The target is a glyoxalase from the Terrabacteria group.

Target sequence: MHRPRIQHVSIPRPPGPASADQARAFFTGVLGLPEKPVPASIASLDLVWFDVGDGTELHLFSEEPRDDSSGRHLCLEVDELDAVRARLVEAGYAPWDTTPIHNRPRFFCRDPFGNTIEYTTILGSYV

Starting binder sequence: KREFSAILYGNTVYAFLRYNGYLYAIGRIRAEDGSPEELLKKAEEKFSSLSDEELEKVLKKYEF

Predicted structure:
Amino acid sequence: MHRPRIQHVSIPRPPGPASADQARAFFTGVLGLPEKPVPASIASLDLVWFDVGDGTELHLFSEEPRDDSSGRHLCLEVDELDAVRARLVEAGYAPWDTTPIHNRPRFFCRDPFGNTIEYTTILGSYV
Amino acid sequence: KREFSAILYGNTVYAFLRYNGYLYAIGRIRAEDGSPEELLKKAEEKFSSLSDEELEKVLKKYEF
């Protein structure tokens, strides 16, 4: 049996075209993820999809984000961690650091809708 | 079809190209250094004369 692979992650954004444009500005503009078409069969669900590479996708589904104290987040592996941090700061966001992980430098930052995203570069084994 | 757009987001103007249904970031400038209209004009000048093949190669360079 082949090990399953993550095909996509889905996170919320408020309904409507204004938040869709904010998603494009952030994920495509700041982070460089191309937006890809949503299939016609589900286009009525007010979705925005991004290409994260290697066939993996990030979906912004339409639901009012909730403010809970949950540690739920996704993590994006990036090649140039310091450059990503700088682009986020330039865009007016406030990345933060937390407990270090060996060979996995990282930081966290919120997206426009309050979702938490971790960014890391993998340098080797953490053990 | 090639559709150009630009938005001001925070203190930066971002230019985009929609091509074959995908939206790509194709440039940015600080808001103090230019307007959405100015960035769009430059982007249209740069990208409108490219063949589809040339365009596709350039768009691969705008990766994360």

All structures here are computed, and every effect on binding is judged from those predicted complexes rather than measured.

Problem 1. Changing the binder with Y9I, Y24R and R28K: good idea or bad idea for binding?

Solution. Bad idea; predicted binding drops. Binder Tyr9, on the first strand, lies against target Ala25, Phe26, Val30 and Tyr93 and hydrogen-bonds to Tyr93. Isoleucine, shorter and lacking a hydroxyl, keeps only Ala25 and Val30. On the third strand, Arg24 preserves the tyrosine's contact with target Pro34, but Lys28 loses the arginine's contact with target Arg87 and its salt bridge to Glu90. Either set of losses could be responsible.

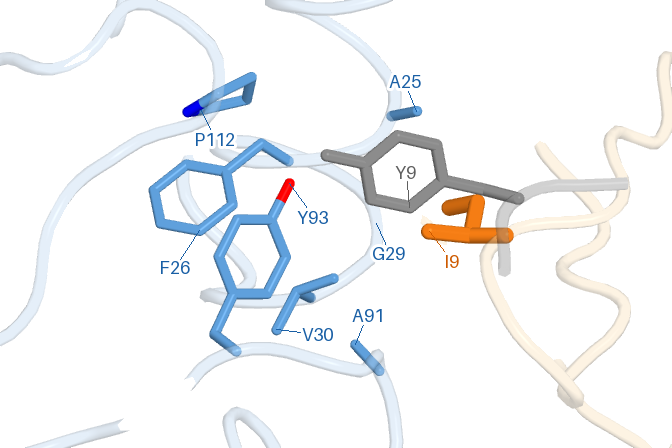
Y9I near target Ala25, Phe26, Val30 and Tyr93, with the old side chain gray, the new one orange and target residues blue. Here and below, any dashes link polar atoms that lie close in one sampled model; the description keeps to bonds found in a majority of the models.

Problem 2. Should I prioritize F16Y, R28P and F64L when choosing which binders to make?

Solution. No; predicted binding falls sharply, and the binder cannot be placed reliably. In the parent sequence, Phe16 on the second strand covers target Thr28 and Gly29, while terminal Phe64 meets target Leu31, Leu33 and Val78. Proline at binder position 28 removes a salt bridge and could disrupt the strand, though the three changes cannot be separated.

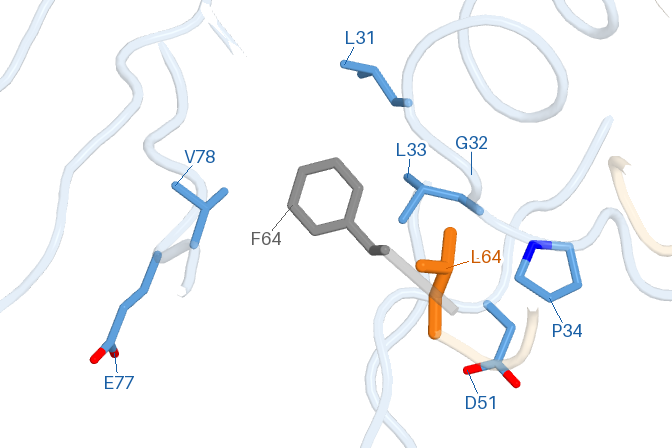
F64L laid onto the parent's pose, near target Leu31, Leu33 and Val78.

Problem 3. Does the Y9I, R18K, R28F design still hold onto the target as well as before?

Solution. No, it is predicted to hold less well. Binder Ile9 leaves the tyrosine's site and touches target Asp21 instead. On the second strand, Lys18 fails to keep the arginine's salt bridge to target Glu35, despite having the same charge. Binder Phe28 only grazes target Arg87 and cannot pair with Glu90.

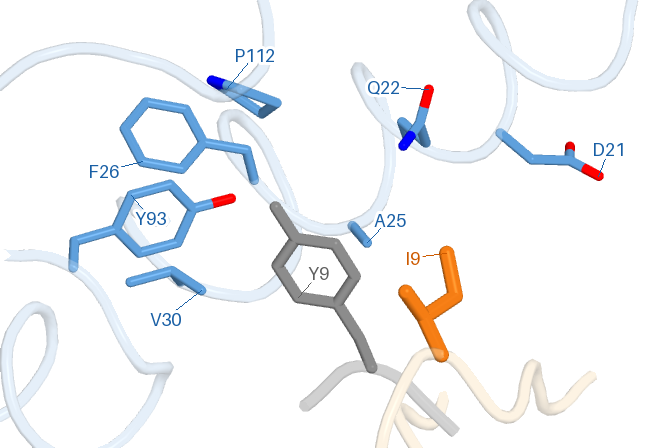
Y9I near target Asp21, Ala25, Val30 and Tyr93.

Problem 4. How would you describe the impact of Y9N, Y14F and Y22S on binding?

Solution. Strongly negative, most likely, with no dependable model of the complex. Besides Tyr9, the binder gives up Tyr14, which covers target Gly29 and Val30 from the second strand, and Tyr22, which rests on target Lys36 and Pro37 from the third. Asparagine and serine probably offer too little nonpolar surface to replace rings.

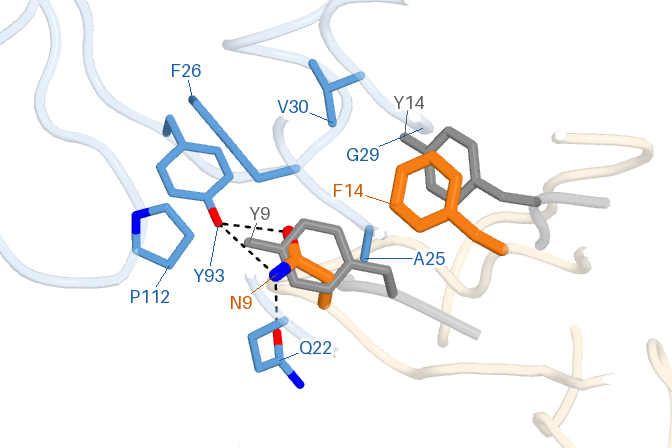
Y9N and Y14F near target Ala25, Gly29, Val30 and Tyr93.

Problem 5. Would G21P, Y22H and A25E be a gain or a loss for binding?

Solution. A large predicted loss, leaving the binder's position uncertain. Binder Gly21 sits in a loop skimming target Glu35 to Pro37, where proline may strain the turn. Histidine offers a smaller, more polar ring at position 22, and glutamate puts a charge where binder Ala25 meets target Thr28. Any of these might contribute.

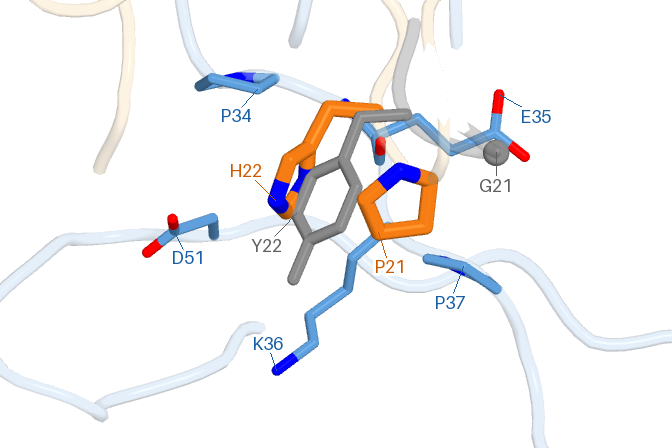
G21P and Y22H laid onto the parent's pose, near target Glu35, Lys36 and Pro37.

Problem 6. E63F: good idea or bad idea?

Solution. Neither, really; predicted binding holds steady. Glu63, in the binder's tail, only brushes target Gly32. Phenylalanine reaches target Pro34, but binder Tyr9 loses touch with target Phe26 and Val30, perhaps offsetting the gain. The parent sequence stays.

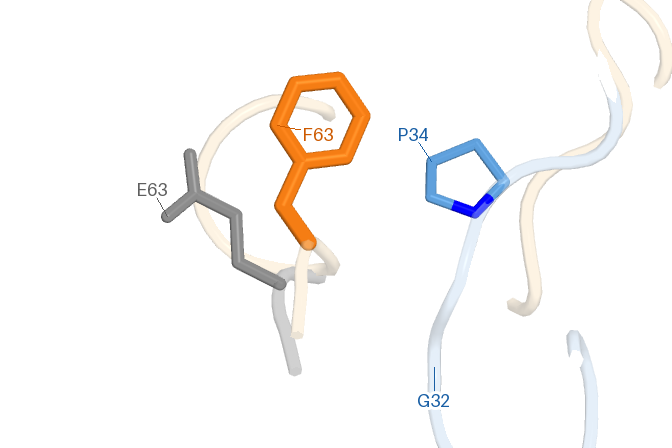
E63F near target Gly32 and Pro34.

Problem 7. Should I prioritize A25V?

Solution. Yes; predicted binding rises. On the binder's third strand, Ala25 touches only target Thr28, whereas valine also covers Gly29. Glycine leaves room on the target helix that a branched, strand-favoring side chain plausibly fills. Binder Leu23 gains contact with Thr28, and binder Arg28 trades its Glu90 salt bridge for hydrogen bonds to the target backbone at Gly29 and Val30. This design becomes the parent sequence.

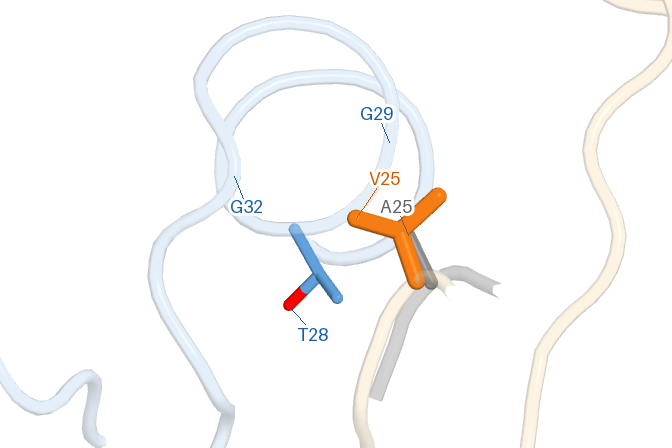
A25V near target Thr28, Gly29 and Gly32.

Problem 8. Does the I7R, T12L, Y14F design hold onto the target as well as its parent?

Solution. No, it is expected to hold far less well. On the binder's first strand, Arg7 keeps the isoleucine's contact with target Ala25 and adds a hydrogen bond to the backbone of Asp21. On the second, Leu12 meets target Glu90 and Ala91, where threonine only grazed Glu90, and Phe14 still covers Gly29 and Val30. These contacts do not explain the drop.

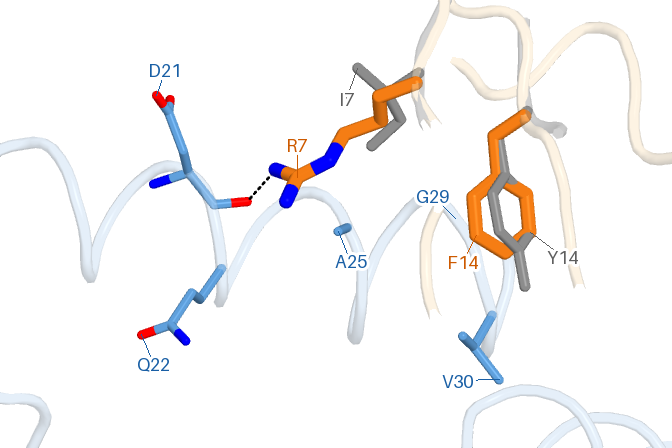
I7R and Y14F near target Asp21, Ala25, Gly29 and Val30.

Problem 9. How would you describe the impact of T12L alone?

Solution. Strongly negative, most likely. Binder Leu12 presses more closely on target Glu90 than threonine does, and binder Arg30 gains a salt bridge to that glutamate. The contacts give no reason for the loss, but in this parent sequence the leucine alone is enough to cause it.

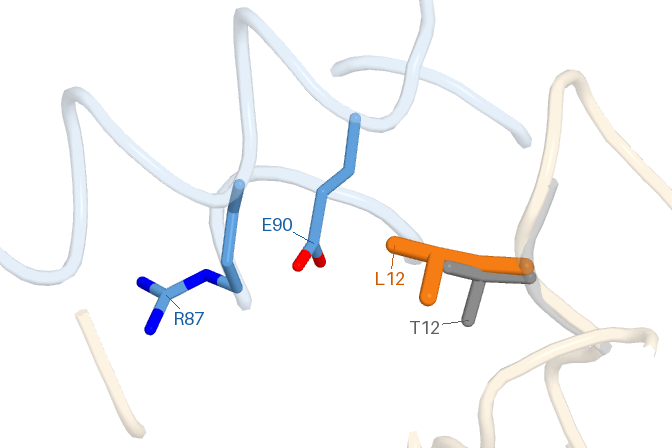
T12L near target Arg87 and Glu90.

Problem 10. Would Y9L, F16Y and R18Y be a gain or a loss?

Solution. A large predicted loss, with no trustworthy placement of the binder. Binder Leu9 cannot hydrogen-bond to target Tyr93, and Tyr18 cannot form a salt bridge with target Glu35. Binder Tyr16 adds a hydroxyl near target Thr28 and Gly29. Losing two polar anchors together is a plausible cause.

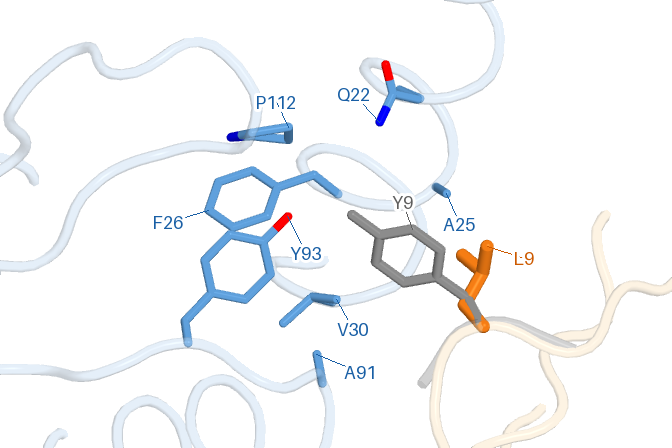
Y9L laid onto the parent's pose, near target Ala25, Val30, Ala91 and Tyr93.

Problem 11. E63M: good idea or bad idea?

Solution. Neither; predicted binding is about the same. Neither glutamate nor methionine makes a lasting target contact from this tail position, which probably explains the indifference. The change is not kept.

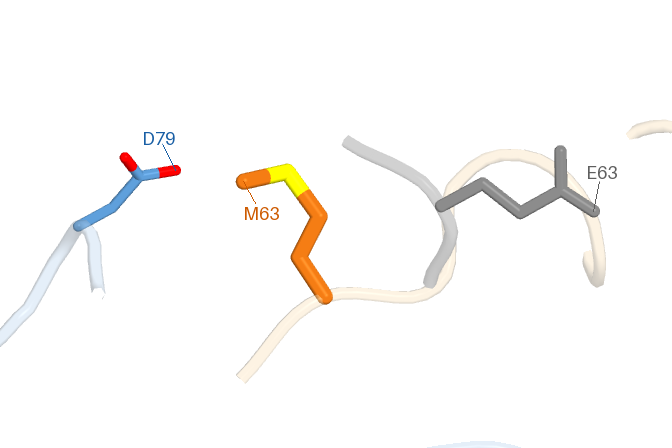
E63M near target Asp79, with the old binder laid onto the new pose.

Problem 12. Should I prioritize N11L, Y22F and L23I?

Solution. No; predicted binding falls steeply, and no reliable complex emerges. In the parent sequence, binder Asn11, in a loop, and Leu23, on the third strand, form backbone-to-backbone hydrogen bonds with target Glu90 and Glu35 respectively. Leu23 also lies against target Arg24 and Thr28. New side chains may disturb that backbone geometry, while Phe22 drops a hydroxyl near target Lys36 and Pro37.

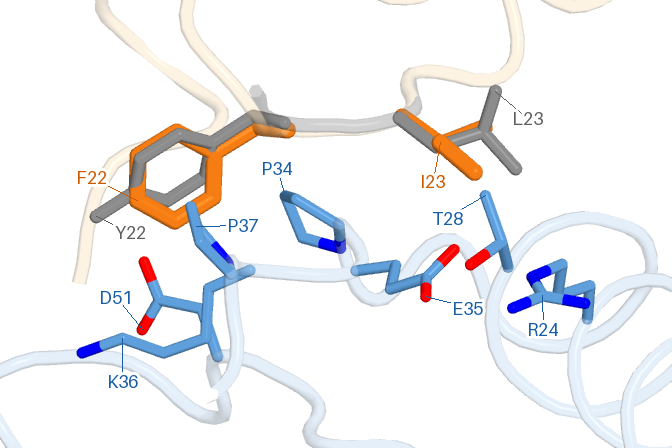
Y22F and L23I laid onto the parent's pose, near target Arg24, Thr28, Glu35 and Pro37.

Problem 13. Does the Y9L, Y14Q, F64L design still hold on as well?

Solution. No, it is predicted to hold far less well, and its position is uncertain. Binder Phe64 has no stable target contact in this parent sequence. Suspicion therefore falls more on losing the Tyr9 ring and hydrogen bond, and on putting polar glutamine over target Gly29 and Val30.

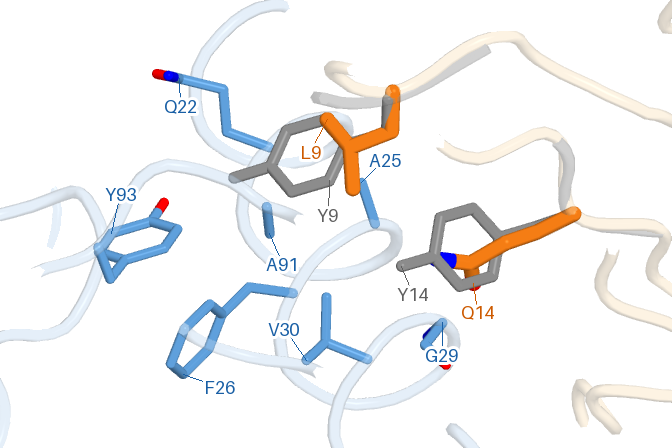
Y9L and Y14Q laid onto the parent's pose, near target Gly29, Val30 and Tyr93.

Problem 14. How would you describe the impact of R28A?

Solution. Negative, most likely. Binder Arg28 hydrogen-bonds to the target backbone at Gly29 and Val30 and lies against target Arg87; alanine reaches none of them. This single change suggests that the arginine's contacts outweigh any repulsion from the neighboring positive charge.

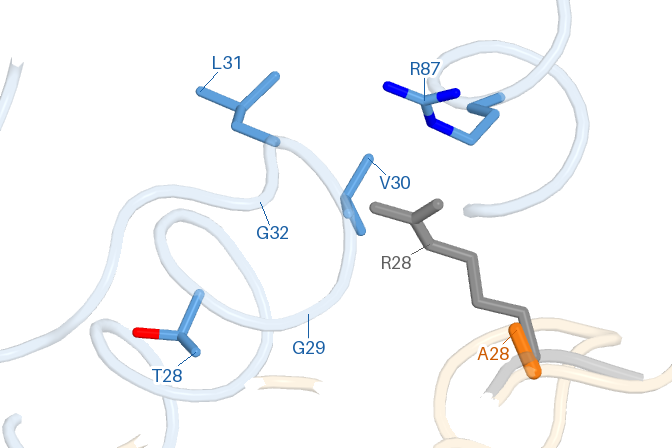
R28A near target Gly29, Val30 and Arg87.

Problem 15. Would T12L, Y14V and E63M be a gain or a loss?

Solution. A predicted gain. Binder Leu12 lies against target Glu90 and Ala91, and Asn11 adds contact with Glu90. Binder Val14 keeps target Gly29 but gives up Val30, while Met63 now reaches target Pro34.

Alone, T12L is predicted to be very harmful and E63M neutral, so context matters. Positions 12 and 14 share a face of the strand, and leucine may fit only once the neighboring ring shrinks. That remains an inference, since Y14V is not tested alone. All three changes enter the parent sequence.

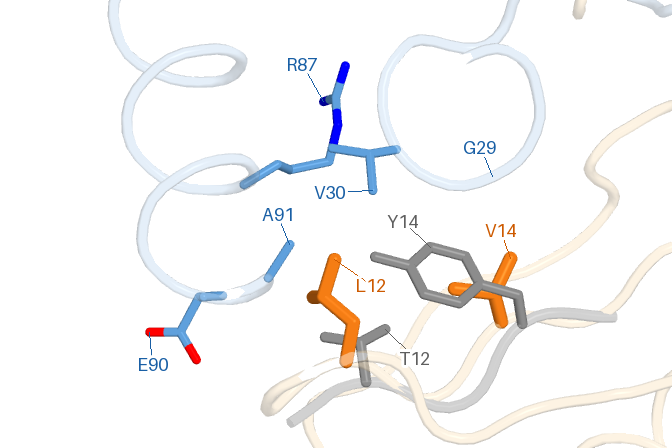
T12L and Y14V near target Gly29, Val30, Glu90 and Ala91.

Problem 16. Y9F, R18F and R30M: good idea or bad idea?

Solution. Bad idea; predicted binding plunges, and the binder has no convincing placement. Binder Phe9 retains a ring but lacks the hydroxyl for target Tyr93, and Phe18 cannot pair with target Glu35. Met30, on the third strand, replaces an arginine that only grazes target Glu90. The first two losses seem the likelier causes.

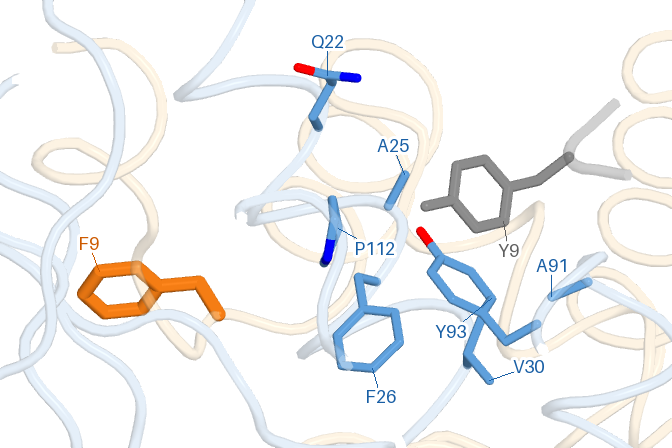
Y9F laid onto the parent's pose, near target Ala25, Val30, Ala91 and Tyr93.

Problem 17. Should I prioritize R18L, G21Q and Y22K?

Solution. No; predicted binding falls greatly, again without a dependable complex. Binder Leu18 forfeits the salt bridge to target Glu35, and Gln21 makes the loop less flexible. Binder Lys22 replaces the ring on target Lys36 and Pro37 with a charge that Lys36 may repel. Their separate effects are unknown.

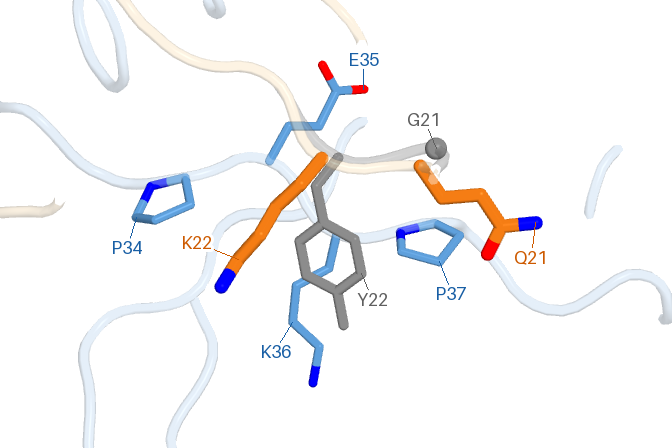
G21Q and Y22K near target Glu35, Lys36 and Pro37.

The best design overall carries T12L, Y14V, A25V and E63M. Its interface is confidently modelled, and it is predicted to bind far better than the starting binder.

Final sequence: KREFSAILYGNLVVAFLRYNGYLYVIGRIRAEDGSPEELLKKAEEKFSSLSDEELEKVLKKYMF

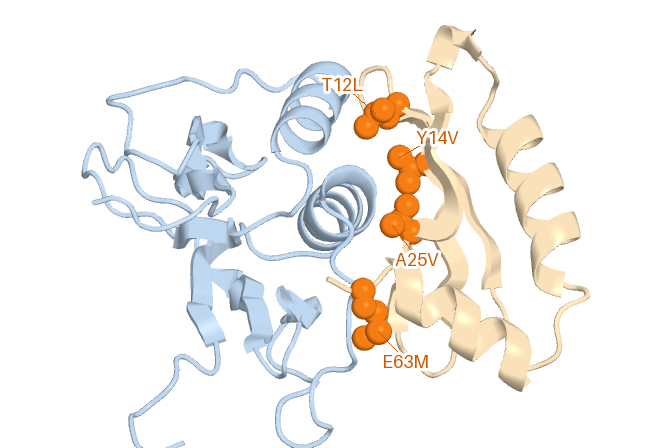
The final complex, with the target pale blue, the binder pale orange and the side chains that differ from the start as orange spheres.

The predictions favor a binder sheet that covers the target helix around Thr28 and Gly29 with nonpolar side chains: Val14, Phe16, Leu23 and Val25. The clearest evidence from single changes supports valine over alanine at binder position 25, and arginine at 28 to hydrogen-bond to the target backbone.

Around that core, they favor keeping binder Tyr9 against target Tyr93, Arg18 paired with target Glu35, and Tyr22 on target Lys36 and Pro37. Every design replacing one of these fares worse, though always with other changes present. The backbone hydrogen bonds from binder Asn11 and Leu23 also look worth preserving, while tail position 63 is tolerant.

The predictions argue against Leu12 beside an aromatic residue at 14, against stripping the polar anchors and, more tentatively, against prolines or new charges at the contact surface. Added contacts alone do not guarantee better predicted binding.